The target was a bacterial protein of the nuclear transport factor 2 family, possibly a single domain of a longer chain, and the binder was a nanobody.

Target sequence: MTKVAENAAIEVMENHIDALNNLDEERLIKTLHFPHYRLAGTRLTCWHTSERYLADFRERAGDRWASSRWNKLDVQRSSNEKVHLLVEVIRLDNYDKVITSFESLWVITQQEQKWAALFRSSFAES

Starting nanobody: QVQLVESGGGPVEAGGSLRLSCAASGRISDNILMAWFRQAPGKEREFLSVLRVGNGRSSIADSVKGRFTMSRDPAKITVYLQMNGLKPEDTAVYYCAATSRRGGLFASLSDGWGDWGQGTQVTVSS

Predicted starting complex, target first:
């Protein structure tokens, strides 16, 4: 039973990074629940709408960001409707050089038959 | 601050093909995004495709997927729209857009694009 949830959560993450890298905003927001939460440092941000999320994404990505990849996607805990993933994200420029990398905890939940990310706690500087 | 010059439009028979070009010049960000839009008479401007010039990653609107392809010249800041299987409803003025803003983008919304070309007319006859 939890293997189905874990596979669904990993698929959410793979769809998320693929949509992000291909500038596919409609597919990107389908991988998130709204409201969506991000804790960075001690600052908690809540995006009530996909429009607010996409606006803030433009600010966070920076001028040099061109793509990201998951260097690590580890299931930490799971239930039939919730999966905690410990991840490492690598941000890359146009030349595939590493800009930065950081760890993050992602919480993927099933709500109304939709698996998507509800929450993440990131060690990114911004 | 980015100048955009479209070319390649014109009359074409239904079922035919055209290749549009858009050359960018001026103050060009290393991470520039370029897009194609079109506007048919009496209709709102329609997003077609977006591409990150530095790495070639792109997405294309569902309405033209399978018929239109966006690509780039990796040696210069030029993007193309290859249009195949043209239909009379593809008749429109086609616009190239670029963003001078940093970060990500609402690709489907014309409000996020800071630089526009003058457009090139495509006319598809029955």
């Amino acid at each position: 039973m939890t293997k189905v949830a874990e596979n669904a959560a990993i698929e959410v993450m793979e769809n998320h990074i693929d949509a992000l890298n291909n500038l596919d905003e409609e597919r990107l927001i389908k991988t998130l629940h709204f409201p969506h939460y991000r804790l960075a440092g001690t600052r908690l941000t809540c995006w009530h709408t996909s429009e607010r999320y996409l606006a803030d994404f433009r600010e966070r990505a920076g001028d040099r960001w061109a793509s990201s990849r998951w260097n690590k996607l580890d299931v930490q805990r799971s239930s039939n409707e919730k999966v905690h993933l410990l991840v490492e994200v690598i941000r890359l420029d146009n030349y595939d050089k590493v800009i930065t990398s950081f760890e993050s905890l992602w919480v993927i939940t099933q709500q109304e038959q939709k698996w998507a990310a509800l929450f993440r706690s990131s060690f990114a500087e911004s | 601050q980015v100048q955009l010059v479209e070319s390649g439009g014109g009359p074409v028979e239904a079922g035919g093909s055209l290749r549009l070009s858009c050359a960018a010049s001026g103050r060009i960000s290393d991470n520039i995004l370029m897009a194609w839009f079109r506007q048919a008479p009496g209709k709102e401007r329609e997003f077609l495709s977006v591409l990150r010039v530095g790495n070639g990653r792109s997405s294309i609107a569902d309405s033209v997927k399978g018929r239109f392809t966006m690509s780039r010249d990796p040696a210069k800041i030029t993007v193309y729209l290859q249009m195949n299987g043209l239909k009379p409803e593809d008749t429109a003025v086609y616009y190239c857009a670029a963003t001078s803003r940093r970060g990500g983008l609402f690709a489907s919304l014309s409000d996020g694009w800071g630089d526009w070309g003058q457009g090139t007319q495509v006319t598809v006859s029955s």

The site took in the target's residues from Asn21 to Glu26, the helix running through Leu54 and Arg58, the segment from Asp63 to Ala66, and a loop at Asn94. Numbering is sequential along each chain, with no antibody scheme applied. All structures were computed, and every verdict on binding was a prediction for the interface, never a measurement.

Each step changed one nanobody residue in the parent, meaning the best design up to that point.

## Step 1: Ser58Thr

Ser58Thr in CDR2 was predicted to bind far worse and was dropped. The serine had only grazed the target's Asn22, and the threonine variant could not be placed reliably. Branching next to the backbone may have disturbed the loop, but so faint a contact did not explain the loss.

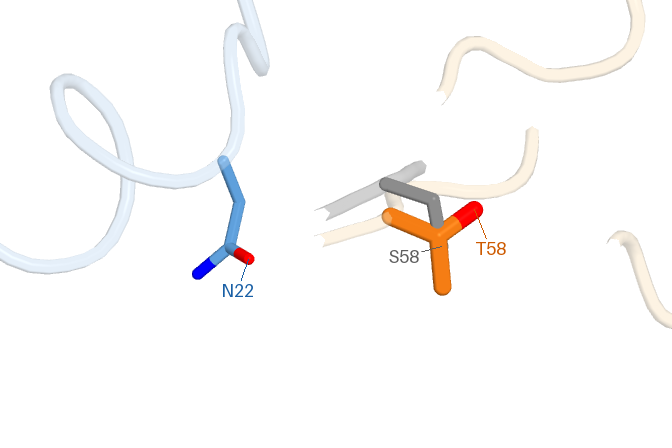
Ser58Thr beside the target's Asn22, with the old side chain in gray, the new one in orange and target residues in blue. These views use one predicted model apiece and draw its polar contacts as dashes; the text goes by what most predictions agree on, which may be fewer bonds.

## Step 2: Asp30Ile

Asp30Ile in CDR1 came out far behind the parent in the prediction. Asp30 had hydrogen-bonded through its backbone to the target's Asn94, and the variant had no dependable binding position. Isoleucine has the same backbone groups, so its greasy, branched side chain probably suited this polar spot poorly.

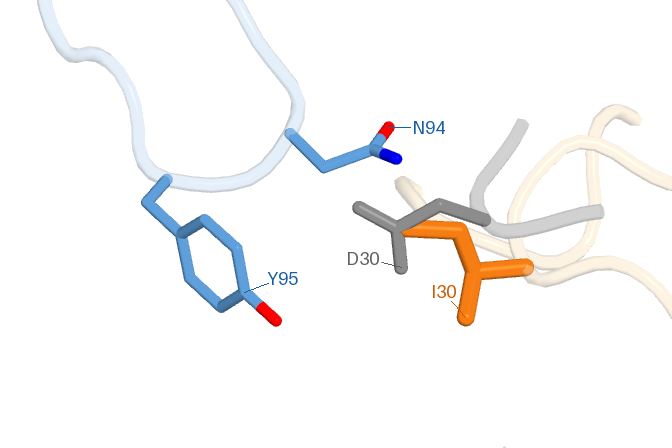
Asp30Ile with the target's Asn94 and Tyr95.

## Step 3: Ser59Gln

Ser59Gln in CDR2 was much less likely to bind, by the model, and was discarded. Ser59 had rested against the target's Asp24, while the glutamine version gave no trustworthy complex. Glutamine is also polar, which pointed to its extra length as the likelier problem.

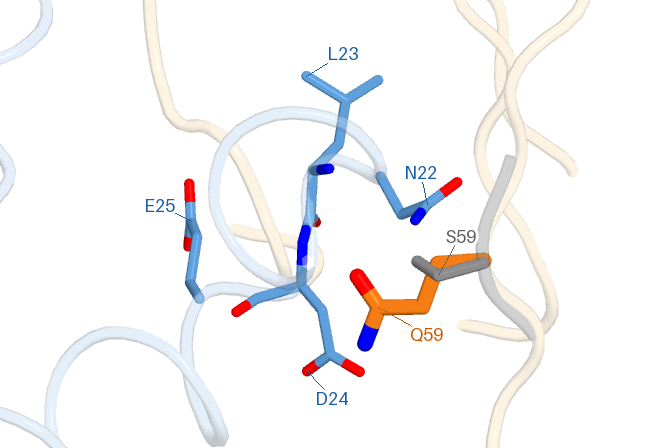
Ser59Gln laid onto the parent's pose, near the target's Asn22, Leu23, Asp24 and Glu25.

## Step 4: Val50Glu

Val50Glu in CDR2 was predicted to be very harmful, so the valine stayed. It had made a hydrophobic contact with the target's Leu23, and with glutamate the docking became uncertain. Burying a charge against leucine, close to the acidic Asp24 and Glu25, was plausibly too costly.

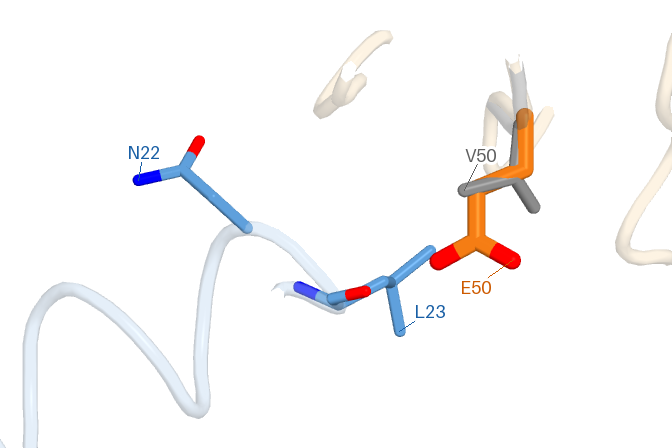
Val50Glu laid onto the parent's pose, by the target's Asn22 and Leu23.

## Step 5: Gly103Ser

Gly103Ser in CDR3 was predicted to be harmless but no real gain, and the parent was retained. Glycine had brushed the target's Arg58, Gly62 and Asp63; serine brushed Arg58 and Glu59. Elsewhere, the nanobody's Arg57 gained contact with the target's Asn22. Position 103 seemed peripheral enough to tolerate a small side chain.

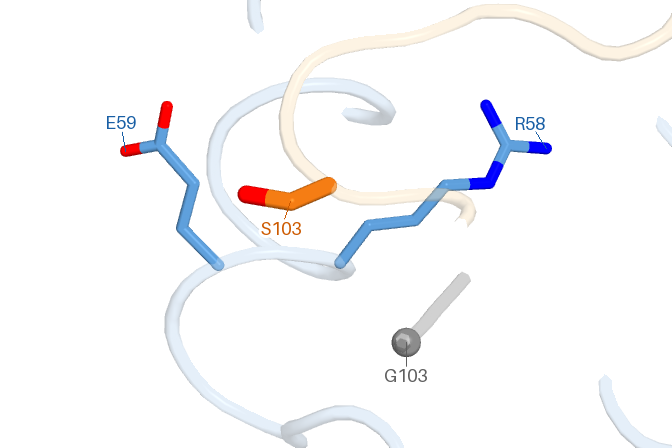
Gly103Ser near the target's Arg58 and Glu59, with the old binder laid onto the new pose.

## Step 6: Ser59Ile

With Ser59Ile, the nanobody was expected to be a far weaker binder, and serine was kept. The fit against the target's Asp24 gave way to an unreliable arrangement. Isoleucine differs from glutamine in polarity, but both are bigger than serine, which suggested limited room.

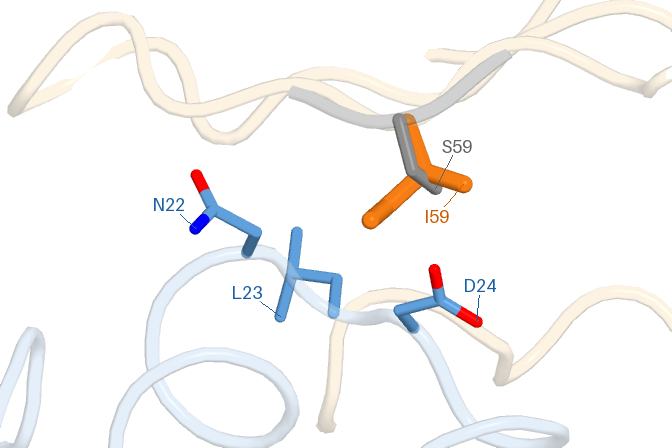
Ser59Ile laid onto the parent's pose, beside the target's Asn22, Leu23 and Asp24.

## Step 7: Asn55Ala

Asn55Ala in CDR2 fell far behind in the prediction and was not kept. Asn55 had hydrogen-bonded to the backbone of the target's Ala66, which a methyl side chain cannot do. The variant found no convincing position, perhaps from losing that bond or because asparagine helped shape the loop's turn.

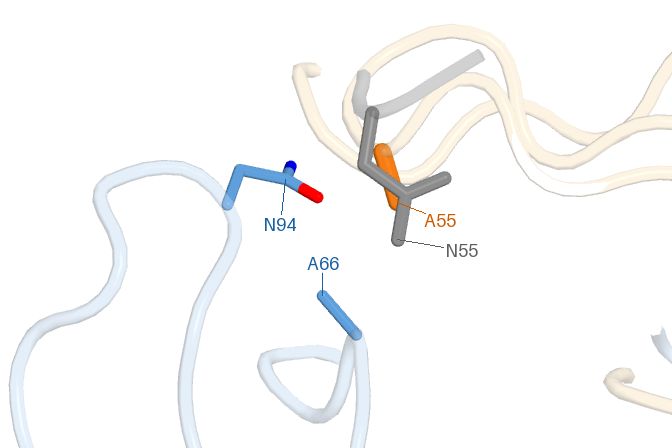
Asn55Ala with the target's Ala66 and Asn94.

## Step 8: Arg57Ser

Arg57Ser in CDR2 was predicted to bind much worse, leaving the parent in place. Arginine had lain against the target's Asn21, whereas the serine variant could not be docked with any certainty. Serine may have been too short to maintain that contact.

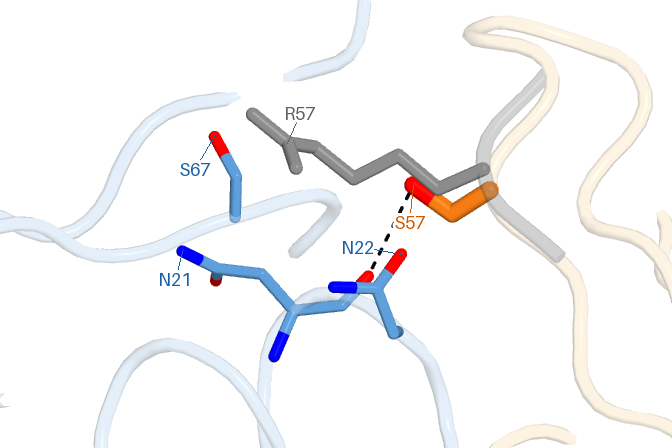
Arg57Ser near the target's Asn21, Asn22 and Ser67.

## Step 9: Ser59Tyr

Ser59Tyr was far less likely to bind, by the model, and was set aside. A large ring replaced the serine next to the target's Asp24, and no credible complex emerged. Amide, aliphatic and aromatic replacements had now fared alike, making size the simplest shared explanation.

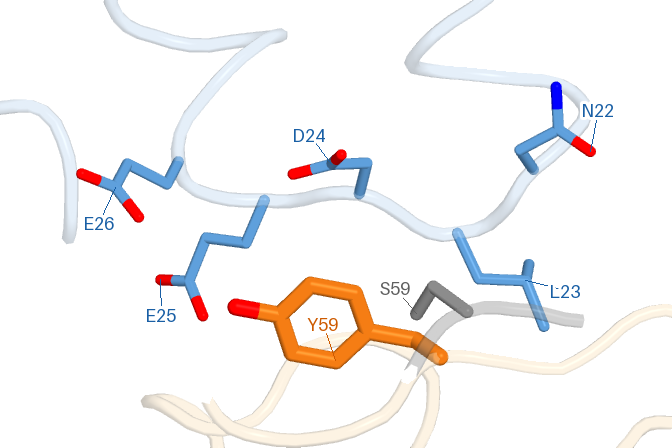
Ser59Tyr alongside the target's Asn22, Leu23, Asp24, Glu25 and Glu26.

## Step 10: Phe106Tyr

Phe106Tyr in CDR3 came out far ahead in the prediction and became the new parent. Phenylalanine had sat against the target's Glu25 and Leu54. Tyrosine kept Leu54, reached Glu51 and Ala55, and hydrogen-bonded to Glu25 through its backbone. Elsewhere, the nanobody's Arg52 gained a hydrogen bond to the backbone of the target's Ala66, and its Leu105 met the target's Phe57.

Tyrosine preserves the ring while adding a polar tip, which plausibly suited a hydrophobic patch edged by glutamates. The hydroxyl showed no hydrogen bond of its own, so the benefit may have come from better seating overall.

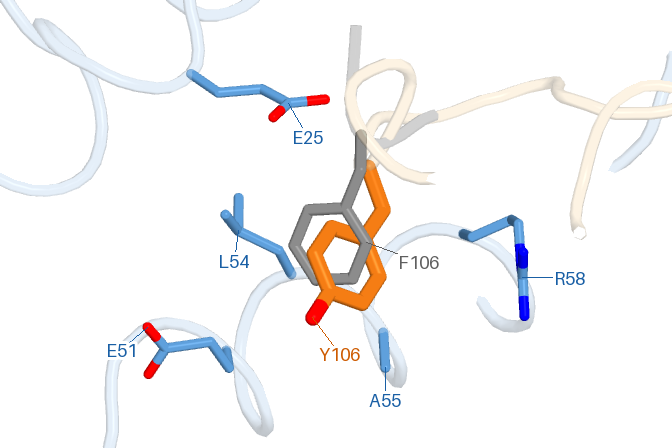
Phe106Tyr among the target's Glu25, Glu51, Leu54, Ala55 and Arg58.

## Step 11: Arg57Asn

Adding Arg57Asn gave what was expected to be a stronger binder, and it was carried forward with Tyr106. In the parent, arginine had touched the target's Asn21 and Asn22 and hydrogen-bonded to Asn22. Asparagine touched both but bonded to the backbone of Asn21. The nanobody's Ser58 also gained a backbone hydrogen bond to Asn22, and Tyr106 settled against the target's Glu25 and Arg58.

Positive charge thus appeared unnecessary here. A compact amide may have offered reach that serine lacked while letting CDR2 sit closer, although serine had been tried in a different parent.

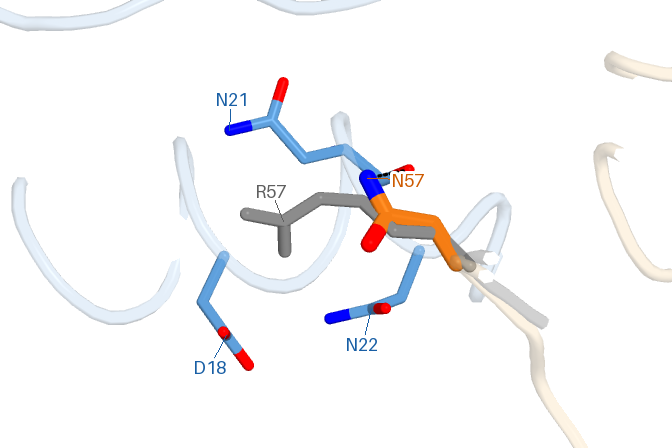
Arg57Asn with the target's Asp18, Asn21 and Asn22.

## Step 12: Asn31Asp

Asn31Asp in CDR1 was predicted to bind worse than the parent and was dropped. Asparagine had hydrogen-bonded to the backbone of the target's Asp63 and Trp65; aspartate only skimmed Asp63 and Asn94. The nanobody's Asp30 also lost contact with the target's Tyr95, though its Asp62 gained a salt bridge to the target's Lys30. Aspartate lacks the amide's hydrogen-bond donor and brings negative charge near Asp63, either of which could explain the decline.

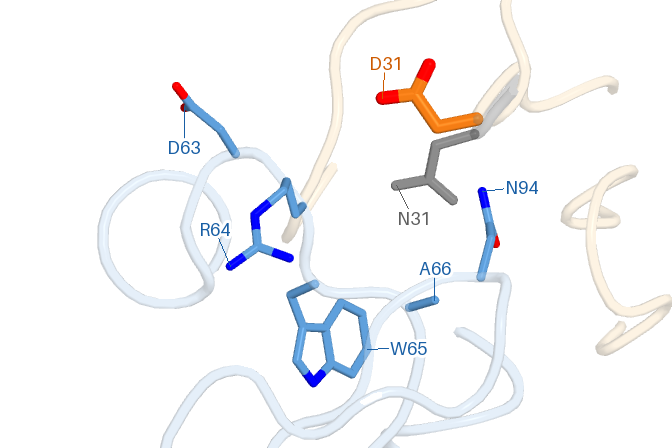
Asn31Asp by the target's Asp63, Arg64, Trp65, Ala66 and Asn94.

## Step 13: Ser108Leu

The model rated Ser108Leu in CDR3 as very harmful, so the parent stood. Ser108 had hydrogen-bonded to the target's Glu25 through both backbone and side chain, and the leucine variant had no reliable placement. Trading a hydroxyl for hydrophobic bulk probably deprived the carboxylate of a partner and crowded it.

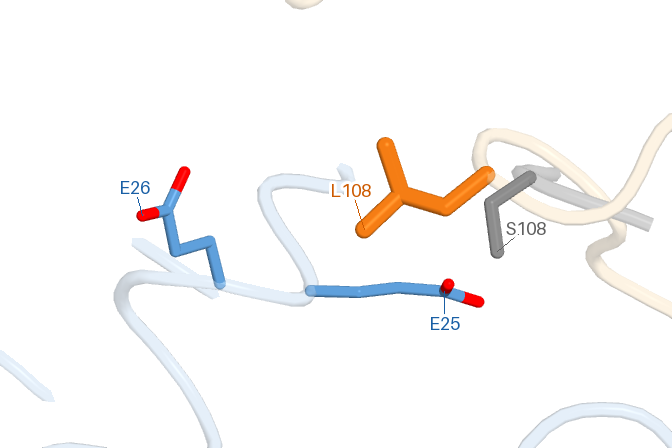
Ser108Leu next to the target's Glu25 and Glu26.

## Step 14: Tyr106Asp

Tyr106Asp was expected to be a much weaker binder, and tyrosine remained. The ring had spanned the target's Glu25, Glu51, Leu54, Ala55 and Arg58, while aspartate left the complex poorly defined. A short acid could hardly cover the surface that either aromatic residue had, and the glutamates probably repelled it.

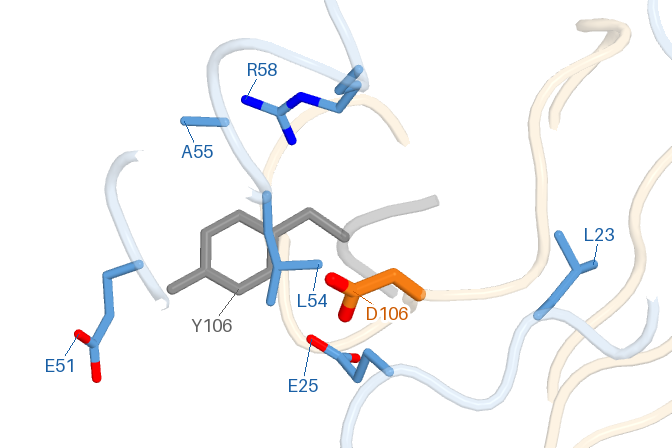
Tyr106Asp laid onto the parent's pose, among the target's Leu23, Glu25, Glu51, Leu54, Ala55 and Arg58.

## Step 15: Ala107Pro

Ala107Pro in CDR3 finished far behind in the prediction and was not adopted. Alanine's backbone had hydrogen-bonded to the target's Glu25, but proline, which has no backbone NH, made only glancing contact with Glu25 and Arg58. The nanobody's Tyr106 gained the target's Leu23 while losing Ala55 and Arg58, and its Lys65 lost a salt bridge to the target's Asp24. The missing donor and stiffer backbone probably shifted the loop.

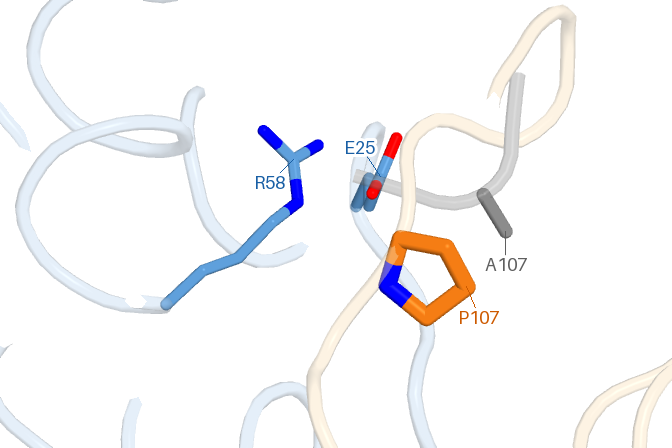
Ala107Pro with the target's Glu25 and Arg58.

## The final design

The best design carried Arg57Asn/Phe106Tyr. It was predicted to bind far better than the starting nanobody, with a confidently modelled interface.

Final nanobody: QVQLVESGGGPVEAGGSLRLSCAASGRISDNILMAWFRQAPGKEREFLSVLRVGNGNSSIADSVKGRFTMSRDPAKITVYLQMNGLKPEDTAVYYCAATSRRGGLYASLSDGWGDWGQGTQVTVSS

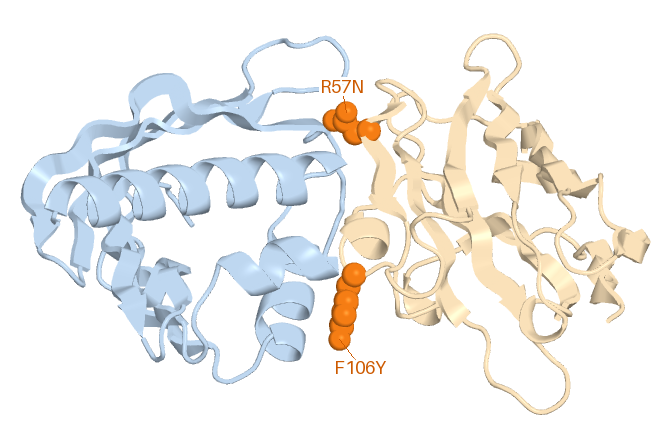
The final complex, with the target in pale blue, the binder in pale orange and the side chains of Arg57Asn/Phe106Tyr as orange spheres.

## What this target wanted

In CDR3, the predictions favored an aromatic residue at 106, tyrosine over phenylalanine, lying across the target's Leu54 and Ala55. Beside it, Ala107 and Ser108 supplied hydrogen bonds to the target's Glu25, calling for a free backbone NH at 107 and a small hydroxyl at 108.

In CDR2, they favored hydrophobic Val50 against the target's Leu23, Asn55 over alanine, a compact amide at 57, and serines at 58 and 59 near the target's Asn22. CDR1 did best with polar Asp30 by the target's Asn94 and Tyr95, and a neutral amide at 31 facing the target's backbone. The nanobody's Arg52, Lys65, Leu105 and Asp111 also made contacts in the final model, but were never varied.

The changes to avoid, by these predictions, were acids at 31, 50 or 106, hydrophobic bulk at 30 or 108, larger side chains at 58 or 59, very short ones at 55 or 57, and proline at 107.